Substitutions in an antibody Fv against an anti-sigma factor antagonist

The target was an anti-sigma factor antagonist from Micromonosporaceae: MQVSVIGNPDDTVVVTVRGDLDDGSDTVLGTTLEQVLDRPAPRVVVDVSGIGFCDSTGLRSFVAGHERARDAGGWLRLAAPGDQLSGLLRVAGLDEVLDVRPSVADALATGTDL

The starting Fv, numbered sequentially along each chain, was: VH: QVQLQESGPGLVKPSETLSLTCTVSGFSIRDYRWHWVRQAPGKGLEWLGVISGSGNTKYNTPFTSRLTISVDTSKNQFSLKLSSVTAADTAVYYCARSFTLVLDHWGQGTLVTVSS VL: EIVLTQSPDFQSVTPKEKVTITCRASQSVMFLLHWYQQKPDQSPKLLIKHADELHSGIPSRFSGSGSGTDFTLTINSLEAEDAATYYCQQSLRMLMTFGQGTKLEIK

Predicted starting complex, target first:
């Protein structure tokens, strides 16, 4: 699994995840999200378009990141989930609670939250 | 400091409608999800339903025909109506907040007794 | 409907003991299982979220574990103030249910 971080001029951060999210690789994602969210009013887009497989431990990292972002006065958005991840989110009911966007461009746009 | 406060009549007659309001302070009601949970005397917790700030609801299955939850964003309040009550609806009623999936803030609860 | 069954229903415990309470779900709830404490005449209070995450301000003697259908709440060195009723709650599809509760009393 590969995780990269790109900062934008408006302090929005894009975290790109590629590969599979399993019990070994979710720690890298969780640590990365903790680091980028450690600031006031964080604005984080997680590009999940490159995730092939994601188990329930990967979902935990997204939920924890979403909650931490709100607690710090900011937000975390998931962008471009593939079919498997979309299905897993729906089974868990997390598609109704996480901020899921169809593309990175949509996730970066200013607009109404929750 | 109290952030969620239940209010309403403590006594309701059988067959009538139980009506409660939760007043929210310190949070914008549109940013969270709002729940009603009840507890009959000496019994466990029973989740009734949830409403989002935008008015989307989910109800626990036994209550779908009798329960209405609504939100008034201008007053920062949400409410419960439970129709056709019986003695089995006697309980302490709690309002509660969630951001995602957990009830992290609770009101102090209000006892509603259903009696003739 | 997802039914949560706690064990035991009641336990009389000695201070300083390790206490274990279990919650079994009738179907997998993944990590979406949470624990609450309710003292007499008080509102419930969140202890553990997402199976094993300690809520802010909760003492570290509390911990949670499990996934899927089998979950455990542990109190590693019981204190007198921990006498309460404990509930598990699942949140799958935002259709929440609670376990029947476990009452802990101090011997």
């Amino acid at each position: 699994m590969q995780v990269s971080v790109i900062g934008n001029p408006d302090d929005t951060v894009v975290v790109t995840v590629r590969g599979d999210l399993d019990d070994g690789s979710d720690t890298v994602l969780g640590t990365t999200l903790e680091q980028v969210l450690d600031r006031p009013a964080p604005r984080v887009v997680v590009d999940v378009s490159g995730i092939g497989f994601c188990d329930s431990t990967g979902l935990r990292s997204f939920v924890a990141g979403h909650e931490r972002a709100r607690d710090a006065g900011g937000w975390l958005r998931l962008a471009a989930p593939g079919d498997q991840l979309s299905g897993l989110l729906r089974v868990a009911g997390l598609d109704e609670v996480l901020d899921v966007r169809p593309s990175v461009a949509d996730a970066l746009a200013t607009g109404t939250d929750l | 400091q109290v952030q969620l406060q239940e209010s309403g009549p403590g006594l309701v007659k059988p067959s009538e409608t139980l009506s409660l309001t939760c007043t929210v302070s310190g949070f914008s009601i549109r940013d969270y999800r709002w729940h009603w949970v009840r507890q009959a005397p000496g019994k466990g917790l029973e989740w009734l339903g949830v409403i989002s700030g935008s008015g989307n609801t989910k109800y626990n299955t036994p209550f779908t025909s009798r329960l209405t939850i609504s939100v008034d964003t201008s007053k920062n309040q949400f409410s419960l109506k439970l129709s056709s009550v019986t003695a089995a609806d006697t309980a302490v009623y709690y309002c509660a907040r969630s951001f995602t999936l957990v009830l992290d803030h609770w009101g102090q609860g209000t006892l509603v007794t259903v009696s003739s | 409907e997802i039914v949560l069954t706690q064990s035991p229903d009641f336990q009389s415990v000695t201070p300083k003991e390790k206490v274990t309470i279990t919650c079994r779900a009738s179907q997998s709830v993944m990590f979406l299982l949470h624990w609450y404490q309710q003292k007499p005449d008080q509102s419930p209070k969140l202890l553990i979220k997402h199976a094993d995450e300690l809520h802010s301000g909760i003492p570290s003697r509390f911990s949670g574990s499990g996934s899927g259908t089998d979950f455990t709440l542990t109190i590693n060195s019981l204190e007198a103030e921990d006498a309460a009723t404990y509930y598990c709650q699942q949140s799958l599809r935002m259709l929440m249910t609670f376990g029947q509760g476990t009452k802990l009393e101090i011997k």

However plausible they seem, all structures and binding effects here were predicted, not measured.

The first variant carried light Met30His in CDR-L1, where the methionine lay against target Ser56 and Ala92. Our model suggested that this greatly hindered recognition of the target. No reliable binding pose emerged, perhaps because a rigid, polar ring could not stand in for a flexible, nonpolar chain. The starting design remained the parent, the best so far and the basis for the next variant.

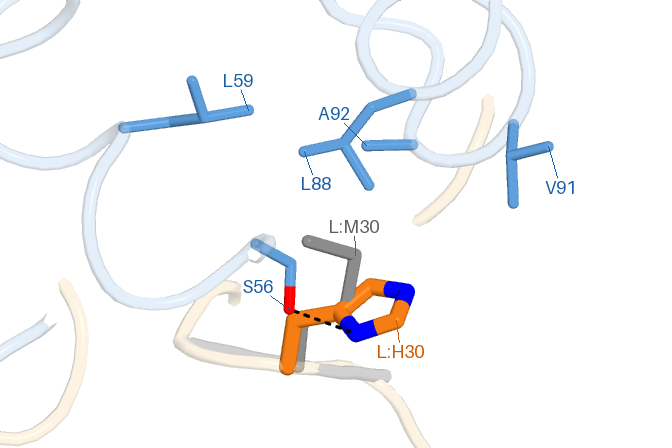
Light Met30His, with the old side chain gray, the new one orange, and target residues including Ser56 and Ala92 blue. In every panel, a dashed line is a polar contact in that particular model; the description keeps to bonds found in a majority of the models.

Heavy Lys58Asn replaced a CDR-H2 lysine that formed a salt bridge with target Glu96. The computed verdict was beneficial. Asparagine made no lasting contact, but heavy Asp31 and Tyr32 now rested against target Arg70, and light His50 gained a backbone hydrogen bond with target Arg60. Releasing the salt bridge may have let the Fv settle differently. This variant became the parent.

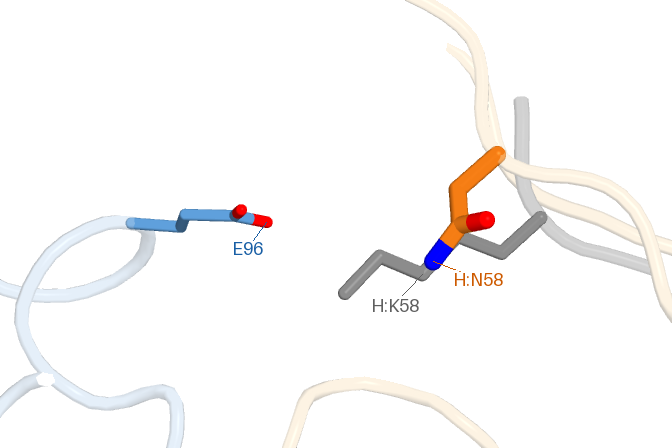
Heavy Lys58Asn with target Glu96.

Heavy Ser52Ile changed a CDR-H2 serine that had no stable contact with the target. The prediction for binding was impairment, so serine stayed. Isoleucine found no partner either. Heavy Tyr32 left target Arg70 while light Phe31 reached target Ser56, shifts that did not clearly explain the loss.

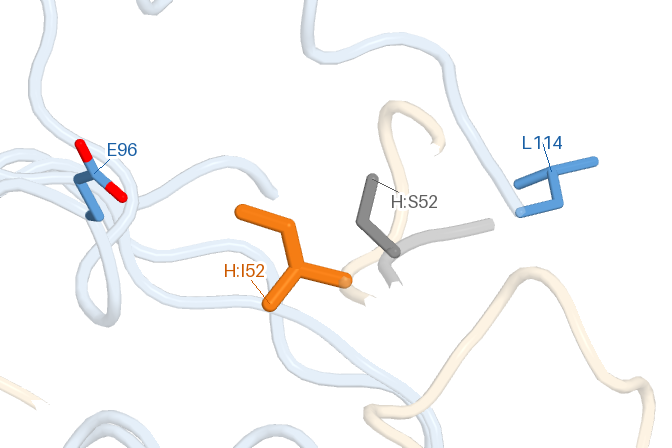
Heavy Ser52Ile with target Glu96 and Leu114.

Heavy Phe99Lys replaced a CDR-H3 ring that lay across target His66, Glu67 and Arg70. The model indicated much poorer recognition, and the substitution was dropped. Lysine still touched target Glu67 and formed a salt bridge with target Asp71, but that charge pair apparently could not make up for losing the ring against the helix.

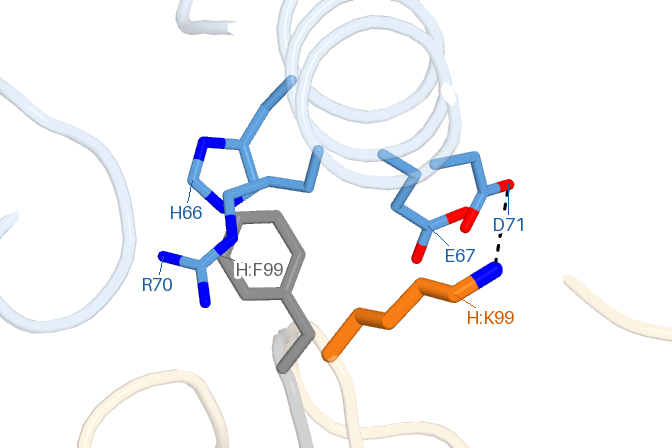
Heavy Phe99Lys with target His66, Glu67, Arg70 and Asp71.

The next variant combined heavy Tyr32Trp, light Leu32Val and light Leu92Gln. The tyrosine had rested on target Arg70, and both leucines had met target Ala92, light Leu32 only faintly. The combination was predicted to be strongly detrimental and was set aside. It gave no dependable pose. Reduced nonpolar cover around target Ala92 was a possible cause, though no single substitution could be blamed.

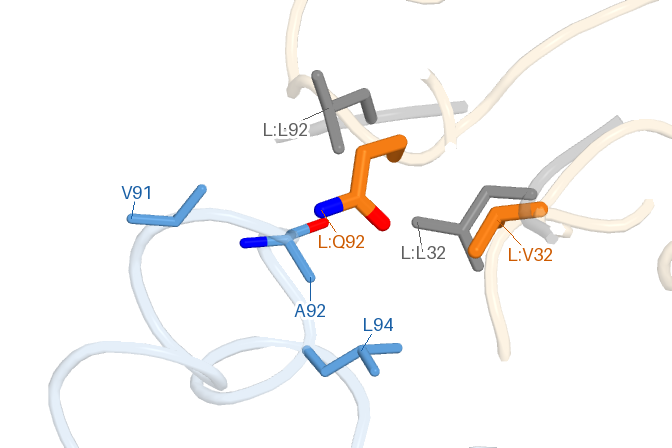
Light Leu92Gln and Leu32Val, overlaid on the parent's pose, with target Val91, Ala92 and Leu94.

Light Phe31Met altered a CDR-L1 residue nestled against target Leu59, Arg60 and Val63. Severe impairment of binding was predicted, and phenylalanine stayed. The variant could not be placed with confidence. Since methionine is also hydrophobic, this stretch of helix probably needed the ring's size and flat shape as well.

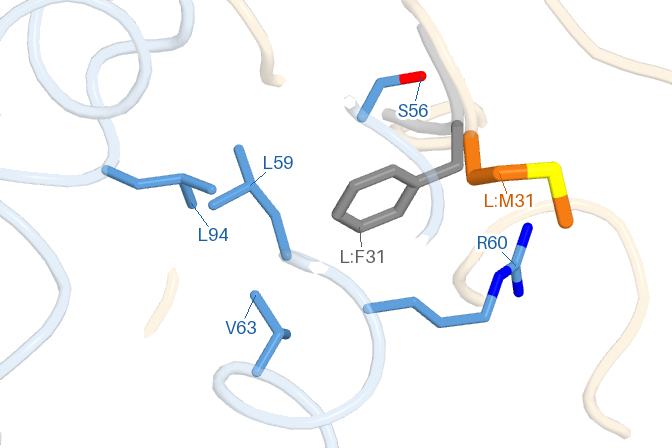
Light Phe31Met, overlaid on the parent's pose, with target Leu59, Arg60 and Val63.

Heavy Asp31Arg, Ser52Asn and Thr100Ile came together. The aspartate had formed a salt bridge with target Arg70, the serine had no regular partner, and the threonine had hydrogen-bonded to target Glu67 and touched target Val97. Our model suggested that the trio sharply hindered recognition, so it was discarded. Isoleucine lay against target Val63, His66 and Glu67, and asparagine remained unengaged. The new arginine reached target Leu114 but put positive charge beside target Arg70, making repulsion a plausible cause, though it was not tested alone.

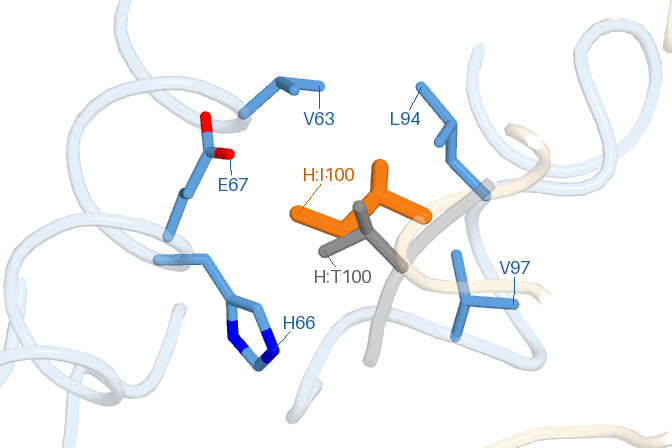
Heavy Thr100Ile with target Val63, His66, Glu67 and Val97.

Light His50Tyr changed the CDR-L2 residue that had a backbone hydrogen bond with target Arg60. The computed verdict was inconsequential, and histidine stayed. Tyrosine contacted target Val63 and hydrogen-bonded to target Glu67, gains possibly offset by the lost bond with target Arg60 and by heavy Tyr32 parting from target Arg70.

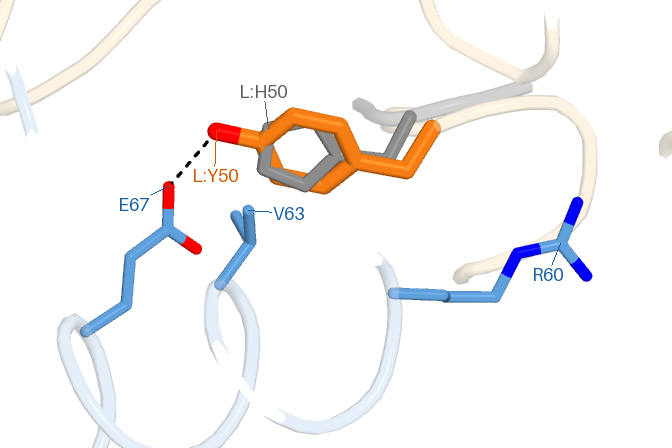
Light His50Tyr with target Arg60, Val63 and Glu67.

Light Arg93Gly removed the side chain of a CDR-L3 residue whose backbone hydrogen-bonded to that of target Ala92. The prediction for binding was improvement. Glycine kept this bond, although heavy Asp31 and Tyr32 lost their hold on target Arg70. The contacts did not explain the gain, but glycine's conformational freedom may have eased the backbone pairing. This variant became the parent.

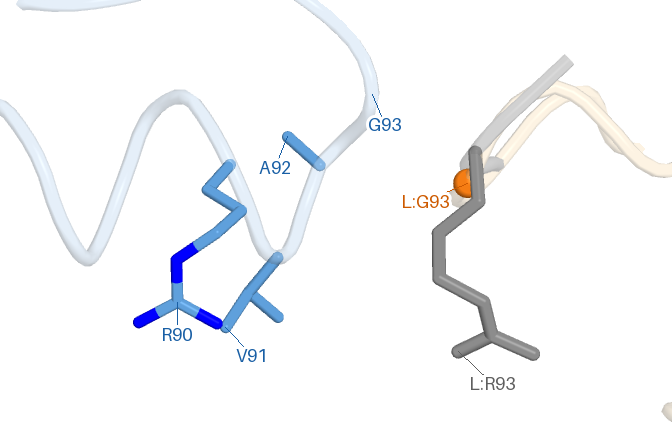
Light Arg93Gly with target Arg90, Val91, Ala92 and Gly93.

Heavy Arg33Glu, heavy Thr100Leu and light Met96Phe were introduced together. The arginine had hydrogen-bonded to the backbone of target Glu96. The threonine had hydrogen-bonded to target Glu67 and touched target Val63 and Val97, while the methionine had no lasting target contact. The model indicated enhanced recognition, and all three passed into the parent.

The new leucine lay along target Val63, His66 and Glu67, the glutamate grazed target Val97, and the phenylalanine remained unengaged. Heavy Tyr32 returned to target Arg70 with a hydrogen bond, and heavy Asn56 gained one to target Glu96, though some packing on target Gly93 and Val97 was lost. Nonpolar cover of the helix and the new bonds may both have helped, but the credit belonged to the set.

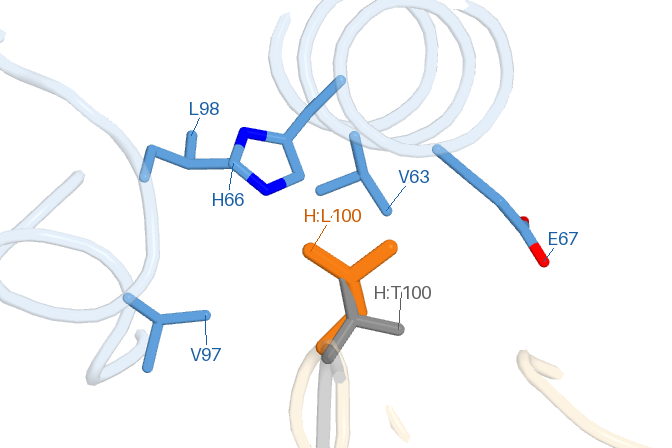
Heavy Thr100Leu with target Val63, His66, Glu67 and Val97.

Heavy Phe99Trp enlarged the ring spanning target His66, Glu67 and Arg70. Its predicted effect was negligible, so the parent stood. Tryptophan lost target Glu67 but still covered the other two residues, suggesting that a different aromatic face could serve.

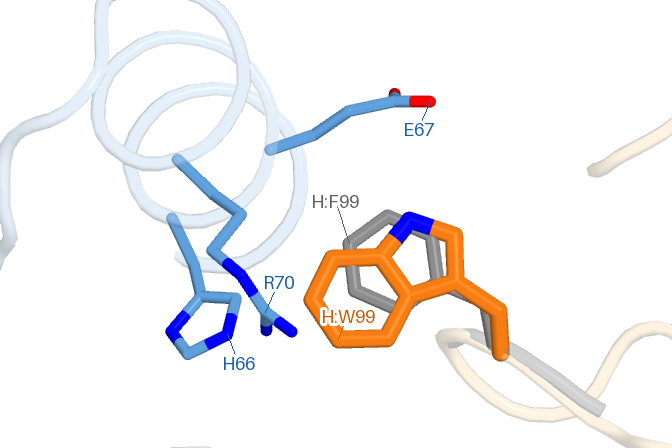
Heavy Phe99Trp with target His66, Glu67 and Arg70.

Heavy Phe99His put a smaller, more polar ring at the same site. The forecast for binding was essentially no change, and phenylalanine again stayed. Histidine only brushed target His66 and Arg70. Ring character may thus have mattered more than tight packing, although the lysine comparison came from an earlier parent.

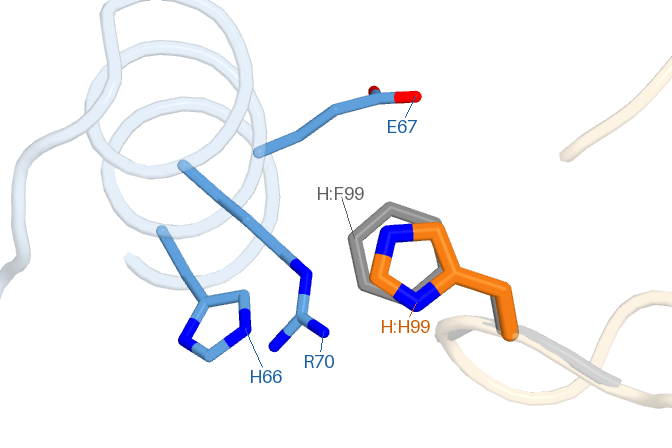
Heavy Phe99His with target His66, Glu67 and Arg70.

Light Leu92Thr replaced a CDR-L3 leucine that by now only skimmed target Val91 and Ala92. Our model suggested that recognition was unaffected, and the parent was kept. Threonine touched the same pair just as lightly, so there was probably little packing to lose.

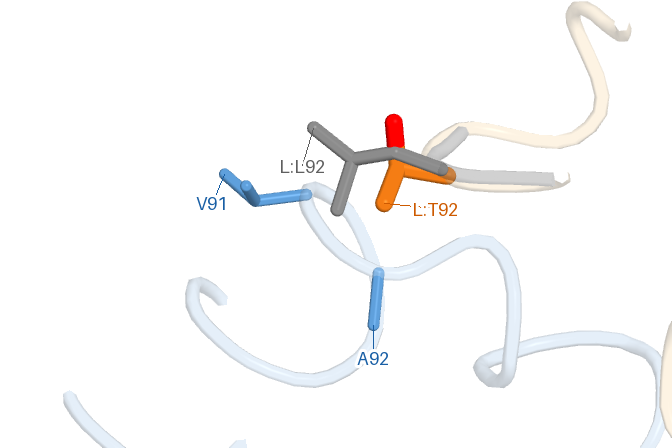
Light Leu92Thr with target Val91 and Ala92.

Light Leu32Gly removed a CDR-L1 side chain that sat against target Ala92. The computed verdict was strongly detrimental, and leucine stayed. Glycine made no stable contact, and the backbone hydrogen bond between light Gly93 and target Ala92 disappeared. New light-chain contacts with target Val63 and Val91 did not compensate. The leucine likely helped hold the target in position for backbone pairing.

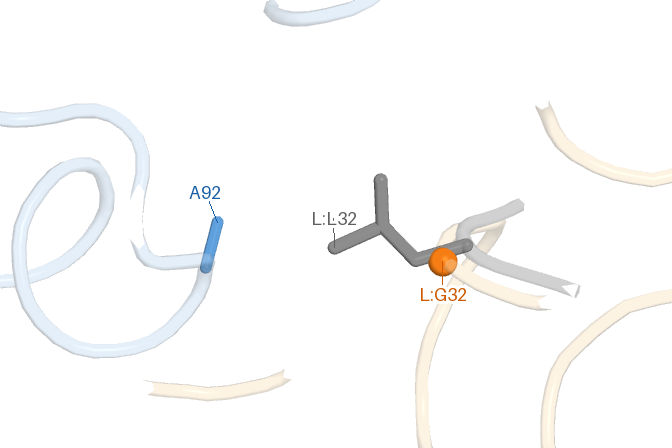
Light Leu32Gly with target Ala92.

Light Lys49Ser changed a framework lysine that formed a salt bridge with target Glu67. Binding was expected to stay about the same, and the substitution was not adopted. Serine lost the bridge and added nothing. The charge pair may have been worth little, as is common when water competes for both partners.

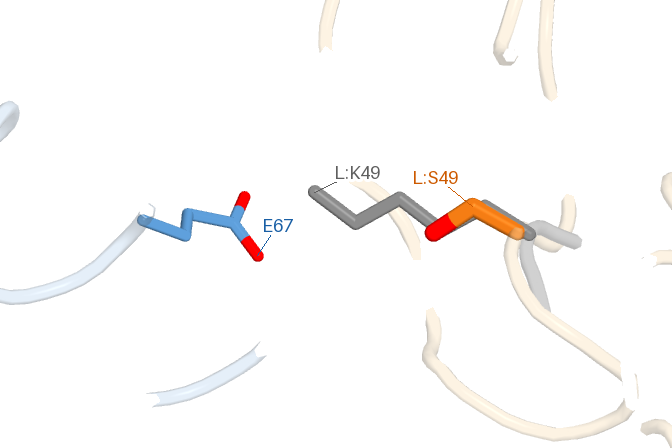
Light Lys49Ser with target Glu67.

Light Leu92Val shortened the leucine that skimmed target Val91 and Ala92. The model indicated much the same recognition, and leucine was retained. Valine grazed both residues, as the similarly shaped threonine had, suggesting that neither lost reach nor a hydroxyl group mattered much here.

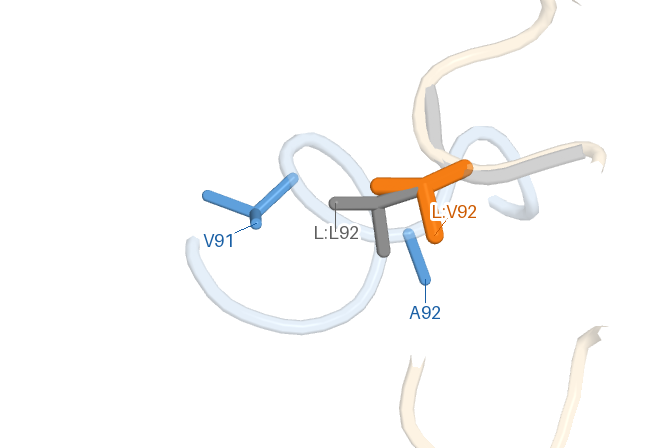
Light Leu92Val with target Val91 and Ala92.

Heavy Asn56Trp replaced the CDR-H2 asparagine that hydrogen-bonded to target Glu96. The computed verdict was inconsequential, leaving the parent in place. Tryptophan leaned on the same glutamate, apparently trading a hydrogen bond for packing of similar value.

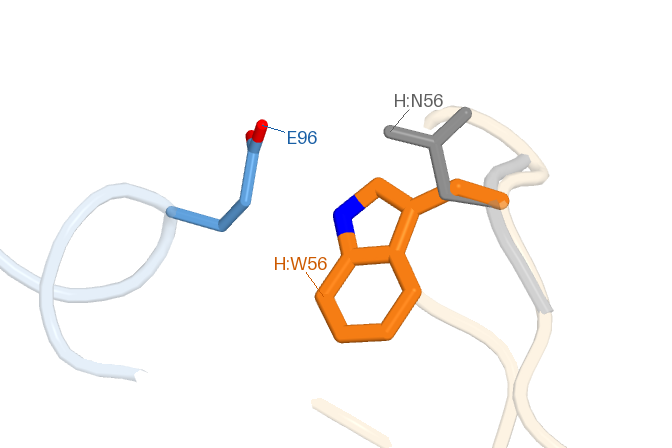
Heavy Asn56Trp with target Glu96.

Light Leu92Tyr put an aromatic ring where leucine brushed target Val91 and Ala92. The prediction for binding was no appreciable change, so the parent stayed. Tyrosine rested more fully on both residues, and heavy Leu101 shifted from target Gly93 to Val97. Light Gly93, however, lost its backbone hydrogen bond with target Val91, which may have cancelled the added packing.

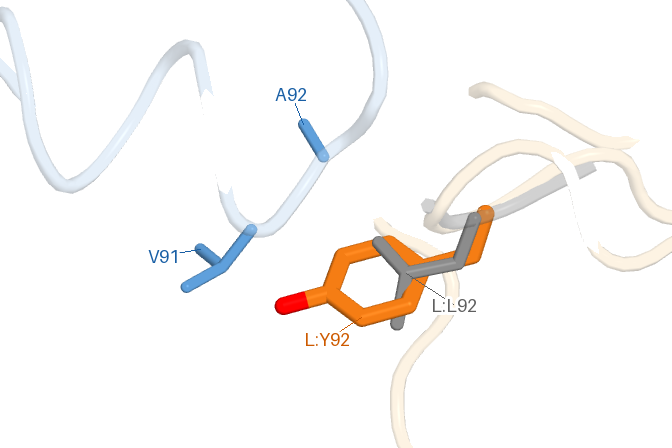
Light Leu92Tyr with target Val91 and Ala92.

The best design overall carried heavy Arg33Glu, Lys58Asn and Thr100Leu with light Arg93Gly and Met96Phe. It was predicted to bind far better than the starting Fv, and its interface was modelled with confidence.

Its sequence was: VH: QVQLQESGPGLVKPSETLSLTCTVSGFSIRDYEWHWVRQAPGKGLEWLGVISGSGNTNYNTPFTSRLTISVDTSKNQFSLKLSSVTAADTAVYYCARSFLLVLDHWGQGTLVTVSS VL: EIVLTQSPDFQSVTPKEKVTITCRASQSVMFLLHWYQQKPDQSPKLLIKHADELHSGIPSRFSGSGSGTDFTLTINSLEAEDAATYYCQQSLGMLFTFGQGTKLEIK

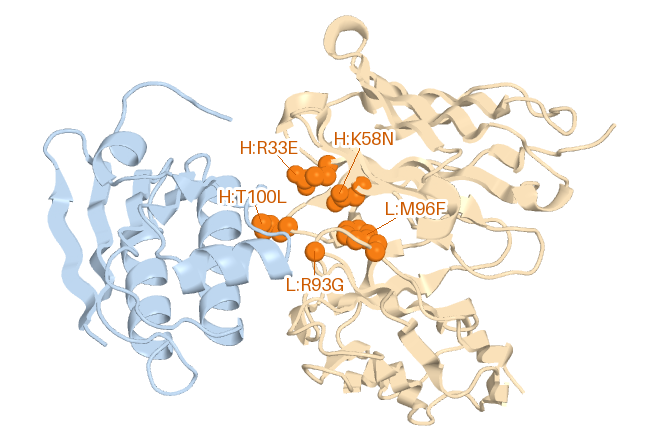
The final complex, with the target pale blue, the Fv pale orange, and side chains that differ from the start as orange spheres.

The predictions favored a binder that covered the target helix from Ser56 to Arg70 and the neighboring patch around Val91 and Ala92. In the light chain, they called for nonpolar Met30 and Leu32 against target Ala92, aromatic Phe31 against target Leu59, Arg60 and Val63, and Gly93 pairing its backbone with target Val91 and Ala92. In the heavy chain, they favored a ring at position 99 beside target His66 and Arg70, and asparagine over lysine at 58. Heavy Leu100 on the helix was favored as part of a set with heavy Glu33 and light Phe96, while heavy Tyr32 held target Arg70 and heavy Leu101 covered target Gly93 and Leu94.

Light positions 49, 50 and 92 and heavy position 56 tolerated the single substitutions tried, without predicted gain. The predictions argued against histidine at light 30, losing the ring at light 31, removing the side chain at light 32, isoleucine at heavy 52, lysine at heavy 99 and, less certainly, a positive charge at heavy 31. On the whole, they favored keeping well-fitted nonpolar and aromatic side chains over making or preserving salt bridges.